# Redesigning a nanobody against an archaeal GMP synthase

The target is GMP synthase [glutamine-hydrolyzing] subunit A, from Archaea.

Target sequence: MKELDLPILGICLGHQVMALAYGGKVRTGSAGGYAAVEIEIIDEDDILKGLGHKTSVWASHADEVSALPPDFIRLARSRICEIEAMKHKTKPLYGVQWHPEVSHTEKGNELFINFFEVCRGFRKA

Starting nanobody (numbered sequentially, not by an antibody scheme): QVQLVESGGGLVQAEGSLRLSCLVSGDVFDLNDVGWYRQAPGKQREFVARIIVGRIPRYADSVRGRFTISKDNSKKTLYLQMGSLQPEDTAVYYCRLLDDEIYWGQGTQVTVSS

The two are predicted to dock like this:
Amino acid sequence: MKELDLPILGICLGHQVMALAYGGKVRTGSAGGYAAVEIEIIDEDDILKGLGHKTSVWASHADEVSALPPDFIRLARSRICEIEAMKHKTKPLYGVQWHPEVSHTEKGNELFINFFEVCRGFRKA
Amino acid sequence: QVQLVESGGGLVQAEGSLRLSCLVSGDVFDLNDVGWYRQAPGKQREFVARIIVGRIPRYADSVRGRFTISKDNSKKTLYLQMGSLQPEDTAVYYCRLLDDEIYWGQGTQVTVSS
């Protein structure tokens, strides 16, 4: 029996809930997570296309994903958060810790456009 | 160790076609995130085409409609069918696998003459 496999983008709390649901871990982060933070983009050609190798986001969270779930790949990291973004190896499941619309008006939209492209591709597959 | 070996490059006239292959060997279960990148002389390596999450094809705008990516998991082989080739498609084409790490092949030269 197969479950319906739909694209999901988890943002901030959704990123953390996804990590927990798939066997990862979440911990309370430091109080210093409320500032502009430079994140390093590891995979520049999927959901994070158009953000460049490094980008600045507003970090505004108390908790963080501290262990990547099995069968997930890290997509981004920062000095304060090792798992800023992740995706599942075989399912269209993506998570990002920051809020795309808060950090960059135009670049925030690019993440959502990229996710919609994943959704379009999934429907045709 | 995981190794990627590209083949199928060569010299082709404009508007011609070419098919690239990339054989993946080593400790790899399936080809879940595999793609083609290219680098022209004096330029940075750029994205061409990619399969993500095991099945979803993605293409750079410059090749959409002309190139088709596909794979055969049983043969651990990734393909790129290139049609309507133009001189600006001239580059070294690299196979890439994203698994626990990013793996690159050594590249195969494609030269499109006018």

All structures and outcomes below are a model's predictions, plausible but untested by experiment.

## Arginine 96 to serine, aspartate 100 to glycine

What do these CDR3 replacements do to recognition of the target? Predicted recognition suffers. In the starting design, Arg96 forms a salt bridge with the target's Asp43, and Asp100 with its Lys89. The mutant gives up both charges and has no reliable pose, so the starting nanobody remains the working design.

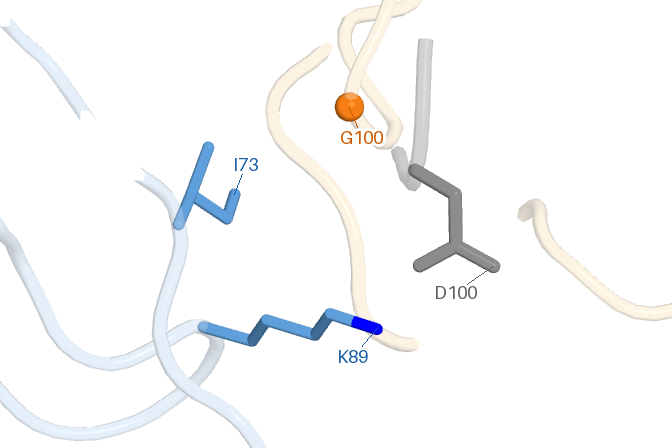
Aspartate 100 to glycine, overlaid on the earlier pose, with the old side chain gray, the new residue orange and target Ile73 and Lys89 blue. The close-ups each come from a single predicted structure, whose polar contacts are dashed; a bond that most other predictions lack is treated as absent in the text.

## Asparagine 32 to tyrosine

Does tyrosine at this CDR1 position improve recognition? No, modelled recognition is about the same. Asn32 rests against the target's Thr90, and the larger ring also reaches its Lys89. The extra contact seems to add little, and the replacement is not kept.

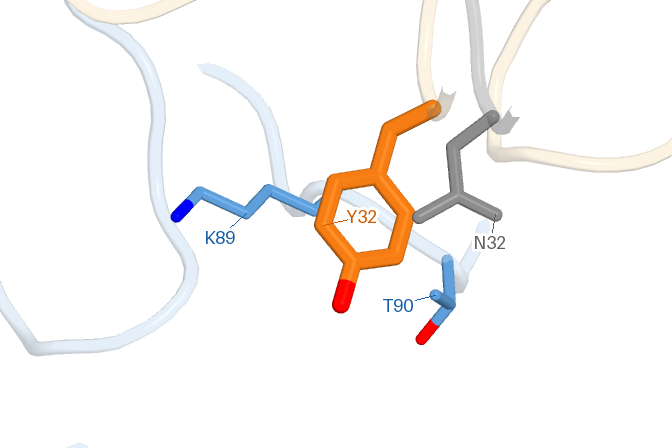
Asparagine 32 to tyrosine, beside target Lys89 and Thr90.

## Aspartate 33 to tyrosine, isoleucine 56 to leucine

Would this mutant bind less well than the working design? No, it is predicted to bind about as well. In CDR1, Asp33 pairs with the target's Lys87 but sits near the like charges of its Asp43 and Asp46. Tyrosine lies against these same residues and hydrogen-bonds to Asp43, so losing attraction and repulsion together may even out.

In CDR2, Ile56 touches target Gly121 and Phe122, whereas Leu56 makes a backbone hydrogen bond with Gly121 and meets target Arg123. The pose also shifts, and neither replacement is kept.

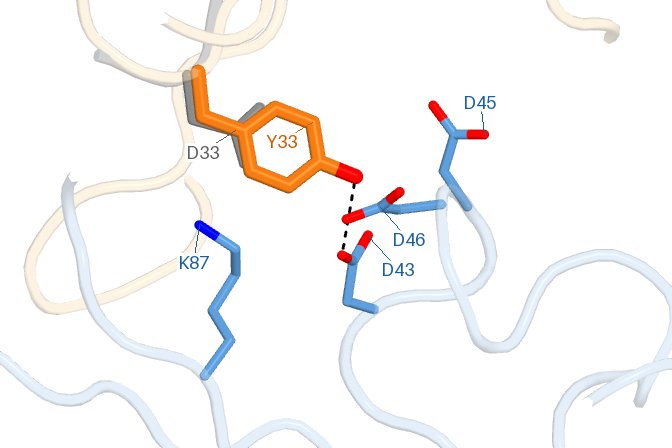
Aspartate 33 to tyrosine, among target Asp43, Asp45, Asp46 and Lys87.

## Arginine 50 to proline, leucine 98 to phenylalanine

How would binding shift with this pair? It is expected to weaken. Arg50 in CDR2 forms a salt bridge with target Asp43 and a hydrogen bond to the backbone of target Asp45, while Leu98 in CDR3 leans on target Ile73. Proline cannot reproduce arginine's bonds and may strain the backbone, but with no dependable pose the blame cannot be divided. Both are dropped.

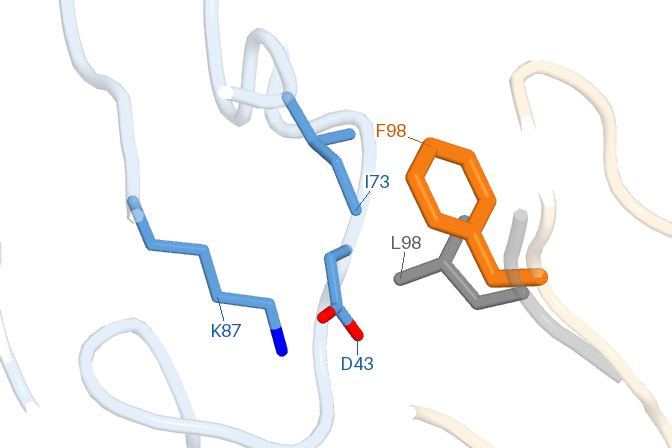
Leucine 98 to phenylalanine, overlaid on the earlier pose near target Asp43, Ile73 and Lys87.

## Arginine 96 to asparagine, aspartate 99 to tyrosine

Should this count as a gain-of-binding mutant? No, it loses predicted binding. Arg96 and Asp99 form salt bridges with the target's Asp43 and Lys89 respectively, which neutral side chains cannot do. That may be why the model cannot place the mutant with confidence. The working design stands.

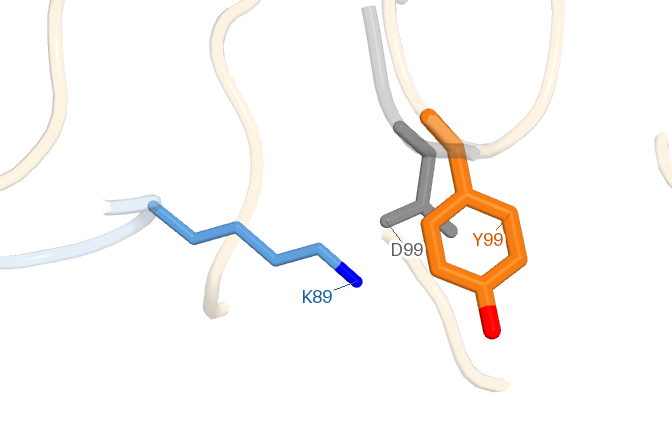
Aspartate 99 to tyrosine, overlaid on the earlier pose near target Lys89.

## Aspartate 99 to glutamate

What is the effect of a longer acid at position 99? Computed recognition looks essentially the same. Either side chain forms a salt bridge with the target's Lys89, whose flexibility probably absorbs the difference in length. Aspartate stays.

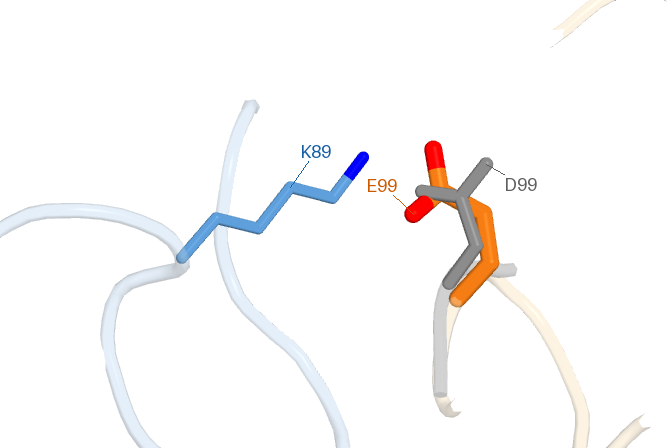
Aspartate 99 to glutamate, beside target Lys89.

## Valine 53 to tryptophan

Does tryptophan at this CDR2 position confer better recognition? Yes, predicted recognition improves greatly. Valine reaches only the target's Thr90 and Lys91. Tryptophan keeps those contacts and spreads over target Pro92, Tyr94, Val118, Cys119 and Phe122, with hydrogen bonds to Tyr94 and the Lys91 backbone.

The broad ring appears to fill a largely hydrophobic patch where loop, strand and helix meet. Although the binder's Arg58 loses its salt bridge with target Asp46, this mutant becomes the working design.

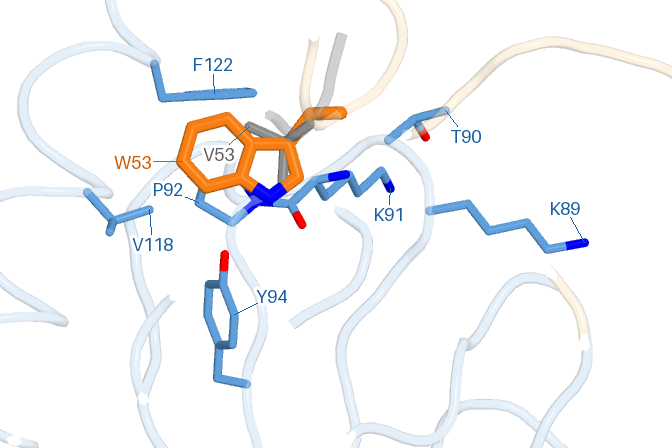
Valine 53 to tryptophan, with target Thr90, Lys91, Pro92, Tyr94, Val118 and Phe122.

## Aspartate 33 to glutamate, leucine 98 to lysine

Would this mutant bind less well than the new working design? Yes, far less well in the prediction, and it is discarded. No trustworthy pose emerges. A longer acid might worsen the repulsion between position 33 and target Asp43 and Asp46, and lysine might suit target Ile73 less than leucine does, but both ideas are conjecture.

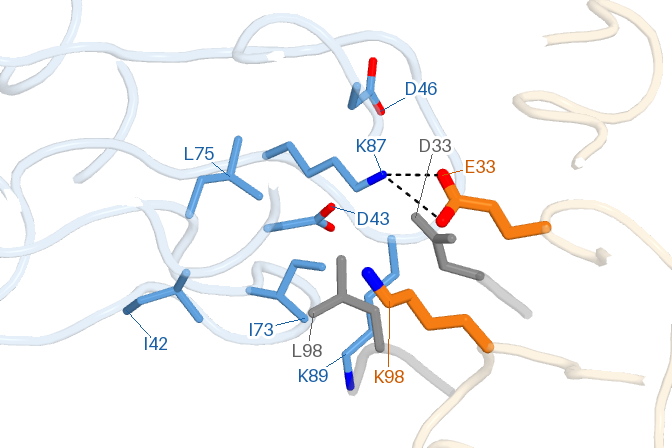
Aspartate 33 to glutamate and leucine 98 to lysine, near target Asp43, Asp46, Ile73 and Lys87.

## Aspartate 33 to asparagine, isoleucine 56 to asparagine

How would binding respond to asparagine at both positions? It is predicted to weaken sharply. Asn33 lacks the charge for the salt bridge with target Lys87, and Asn56 replaces a side chain that only grazes target Gly121, Phe122 and Ala125. Tyr33 gives up the same bridge without harm in the starting design, so these contacts do not explain the drop. The pose is uncertain, and neither replacement stays.

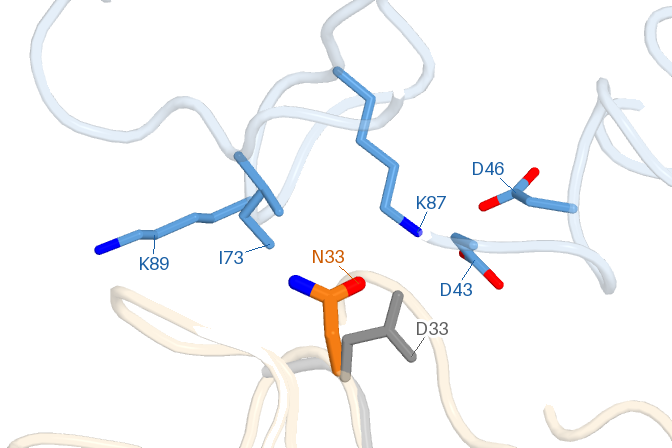
Aspartate 33 to asparagine, overlaid on the earlier pose near target Asp43, Asp46 and Lys87.

## Leucine 98 to phenylalanine, isoleucine 102 to methionine

Is this CDR3 pair a gain for binding? No, modelled binding declines. Leu98 sits against target Asp43 and Ile73, and Ile102 against target Ile42, but neither new side chain holds a consistent contact. Being hydrophobic is apparently not enough here, and the working design is unchanged.

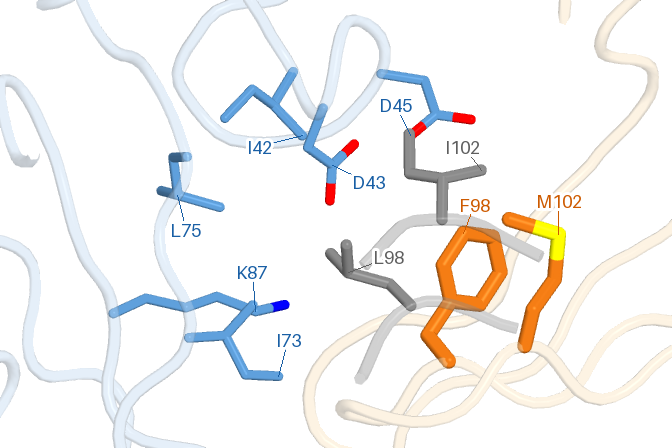
Leucine 98 to phenylalanine and isoleucine 102 to methionine, near target Ile42, Asp43 and Ile73.

## Aspartate 33 to histidine, arginine 96 to asparagine

What happens to recognition with these replacements? It suffers badly in the model, which finds no convincing pose. The mutant removes the binder's salt-bridge partners for target Lys87 (Asp33) and target Asp43 (Arg96). Either loss could matter, and both original residues stay.

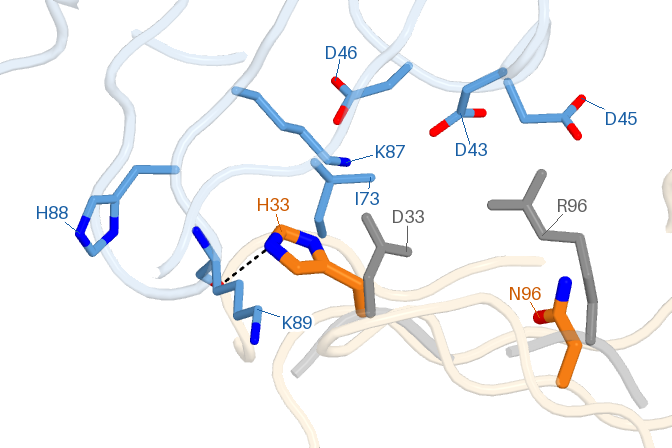
Aspartate 33 to histidine and arginine 96 to asparagine, near target Asp43, Asp45, Asp46 and Lys87.

## Asparagine 32 to tyrosine, aspartate 100 to tyrosine

Do these tyrosines confer improved recognition? Yes, predicted recognition improves. Asp100 has no stable partner in the working design, whereas Tyr100 lies against target Leu68 and Arg74 and hydrogen-bonds to Arg74 through both side chain and backbone. Tyr32 keeps asparagine's contact with target Lys89 and adds the neighbouring Thr90.

Because Tyr32 alone is neutral in the starting design, Tyr100 is the likelier contributor, though the background has since changed. Both join the working design.

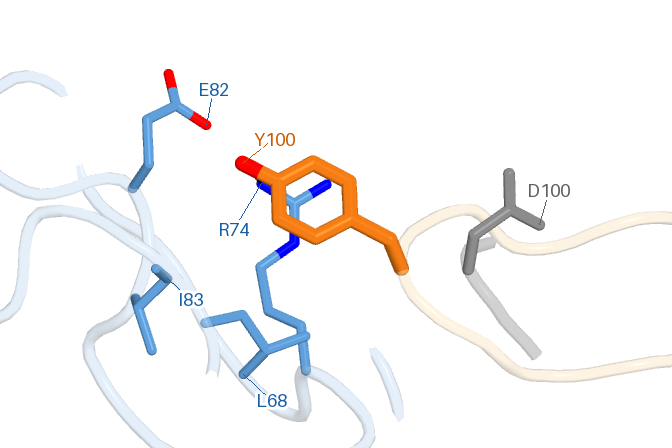
Aspartate 100 to tyrosine, with target Leu68, Arg74, Glu82 and Ile83.

## Isoleucine 52 to tyrosine

Would this CDR2 mutant bind less well than the working design? Yes, it is expected to bind far less well. Ile52 only brushes target Asp46, Lys87 and Val118. Tyrosine presses on Asp46 and hydrogen-bonds to the backbone of target Asp45, but the binder's Arg50 loses its own bond to that backbone. The binder's Phe47 also leaves Asp45, and Trp53 leaves target Cys119. These losses may contribute without clearly explaining so large a fall. The mutant is set aside.

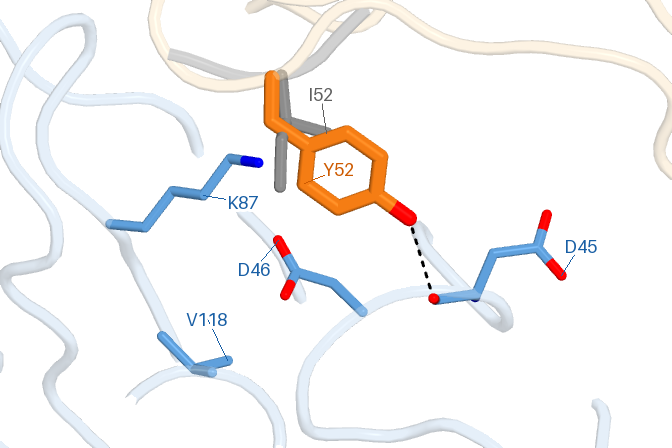
Isoleucine 52 to tyrosine, with target Asp45, Asp46, Lys87 and Val118.

## Isoleucine 56 to threonine, arginine 96 to isoleucine

Which way would these replacements move binding? The prediction is much weaker binding. Ile56 now touches target Ala125, and Arg96 still pairs with target Asp43. A hydrophobic residue facing that acid is a plausible cost, but no firm pose is available to check it. Neither is carried forward.

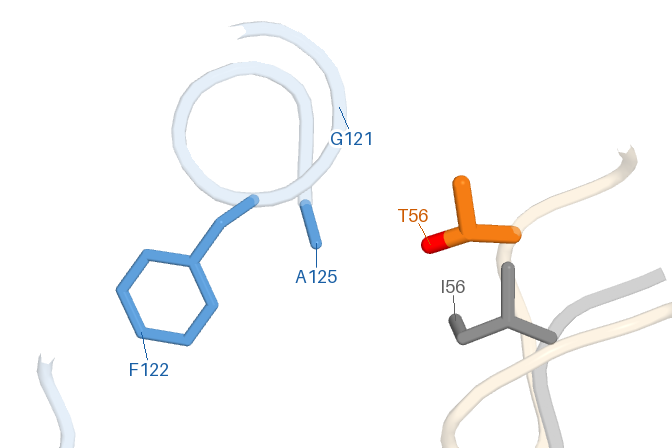
Isoleucine 56 to threonine, near target Gly121, Phe122 and Ala125.

## Leucine 98 to tyrosine

Should this replacement be considered a gain? No, it brings a large loss of predicted binding. Tyrosine retains leucine's contacts with target Asp43 and Ile73, adds target Ile42 and hydrogen-bonds to the backbone of target Arg74. Meanwhile, the binder's Tyr100 loses its hydrogen bonds to Arg74. The bulkier ring seems to gain contacts at a neighbour's expense, so leucine stays.

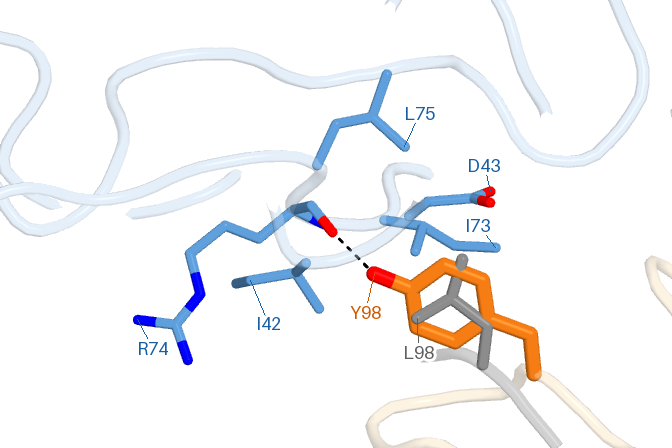
Leucine 98 to tyrosine, with target Ile42, Asp43, Ile73 and Arg74.

## Aspartate 99 to tryptophan

How does tryptophan here affect recognition? Modelled recognition suffers. Asp99 skims target Phe72, Ile73, Arg74 and Lys89. Trp99 makes a backbone-to-backbone hydrogen bond with Arg74, which needs no large ring. Elsewhere, the binder's Phe47 and Arg55 lose contact with target Asp45 and Phe122 respectively, perhaps outweighing that bond. Aspartate is retained.

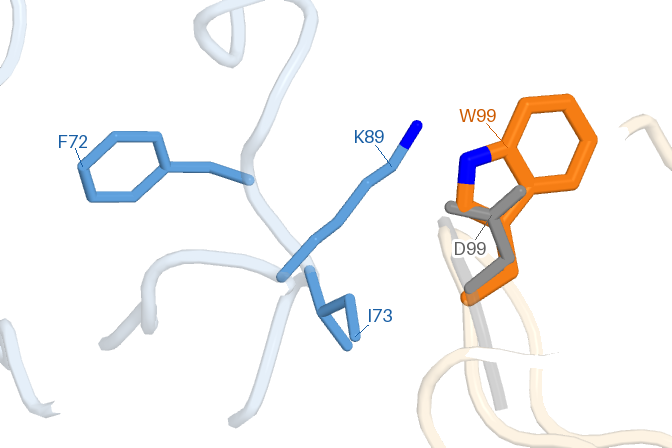
Aspartate 99 to tryptophan, near target Phe72, Ile73 and Lys89.

## Isoleucine 52 to tyrosine, isoleucine 102 to serine

Does this combination improve recognition? Yes, computed recognition improves, and both replacements enter the working design. Tyr52 again trades isoleucine's glancing contacts for packing against target Asp46 and a hydrogen bond to the target's Asp45 backbone. Ser102, like isoleucine, hardly reaches target Ile42. The binder's Asp33 escapes the like charge of target Asp43, while Arg96 gives up its bridge to that residue.

Tyr52 alone does far worse in this same background, so serine changes the outcome, although its own contacts do not show how. An indirect rearrangement is possible, and serine is never tested alone.

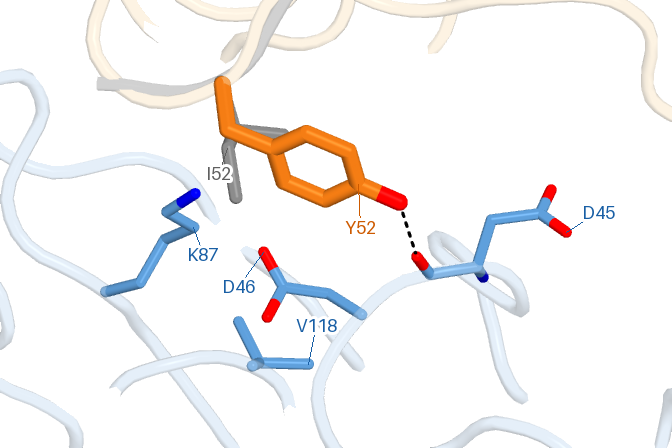
Isoleucine 52 to tyrosine in the double mutant, with target Asp45, Asp46, Lys87 and Val118.

## Arginine 55 to isoleucine, leucine 98 to tryptophan

Would this mutant bind less well than the working design? Yes, predicted binding is far weaker. Arg55 in CDR2 lies against target Phe122, and Leu98 against target Asp43, but the mutant cannot be positioned reliably. The result fits the poor showing of other rings at position 98, though losing Arg55 may also matter. Both replacements are dropped.

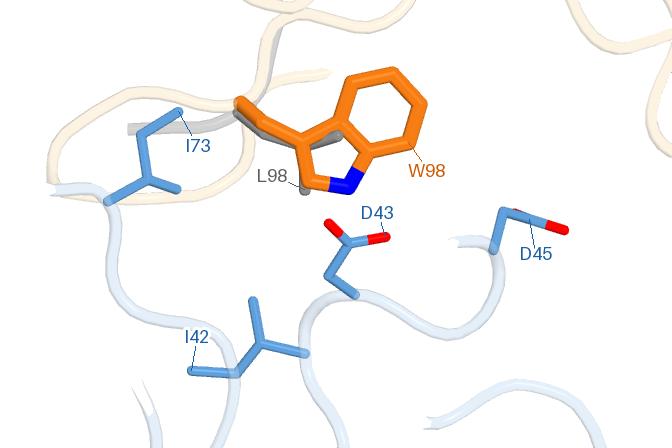
Leucine 98 to tryptophan, overlaid on the earlier pose near target Ile42, Asp43, Asp45 and Ile73.

## What this target wants from a binder

The best design carries Tyr32, Tyr52, Trp53, Tyr100 and Ser102. Its interface is modelled with confidence, and it is predicted to bind far better than the start.

Final sequence: QVQLVESGGGLVQAEGSLRLSCLVSGDVFDLYDVGWYRQAPGKQREFVARIYWGRIPRYADSVRGRFTISKDNSKKTLYLQMGSLQPEDTAVYYCRLLDYESYWGQGTQVTVSS

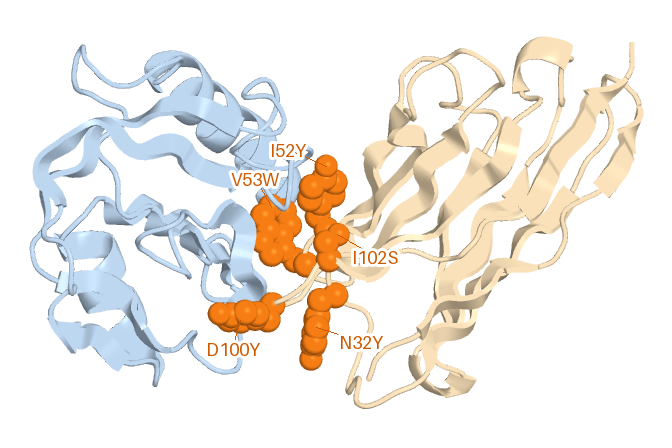
The final complex, with the target pale blue, the binder pale orange and the side chains that differ from the start as orange spheres.

The predictions most clearly favor tryptophan at binder position 53, covering the target patch around Pro92, Tyr94, Val118 and Phe122. They also favor tyrosine at 100, introduced alongside Tyr32, where it can both pack and hydrogen-bond at the target's Arg74. Tyrosine at 52 is favored only together with serine at 102.

The target's acidic loop, from Asp43 to Asp46, appears to want positive partners. In the final design, the binder's Arg50 pairs with target Asp43 and Asp46, and Arg96 with target Glu44 and Asp45, while framework residues Tyr37 and Phe47 rest on Asp45. The binder's acids Asp33, Asp99 and Glu101 meet the target's Lys87, Lys89 and Arg74 respectively.

The predictions argue against removing Arg50 or Arg96, although that evidence comes entirely from double mutants. They also disfavor tryptophan at 99, and prefer leucine at 98, where every mutant carrying a ring or a lysine fares worse.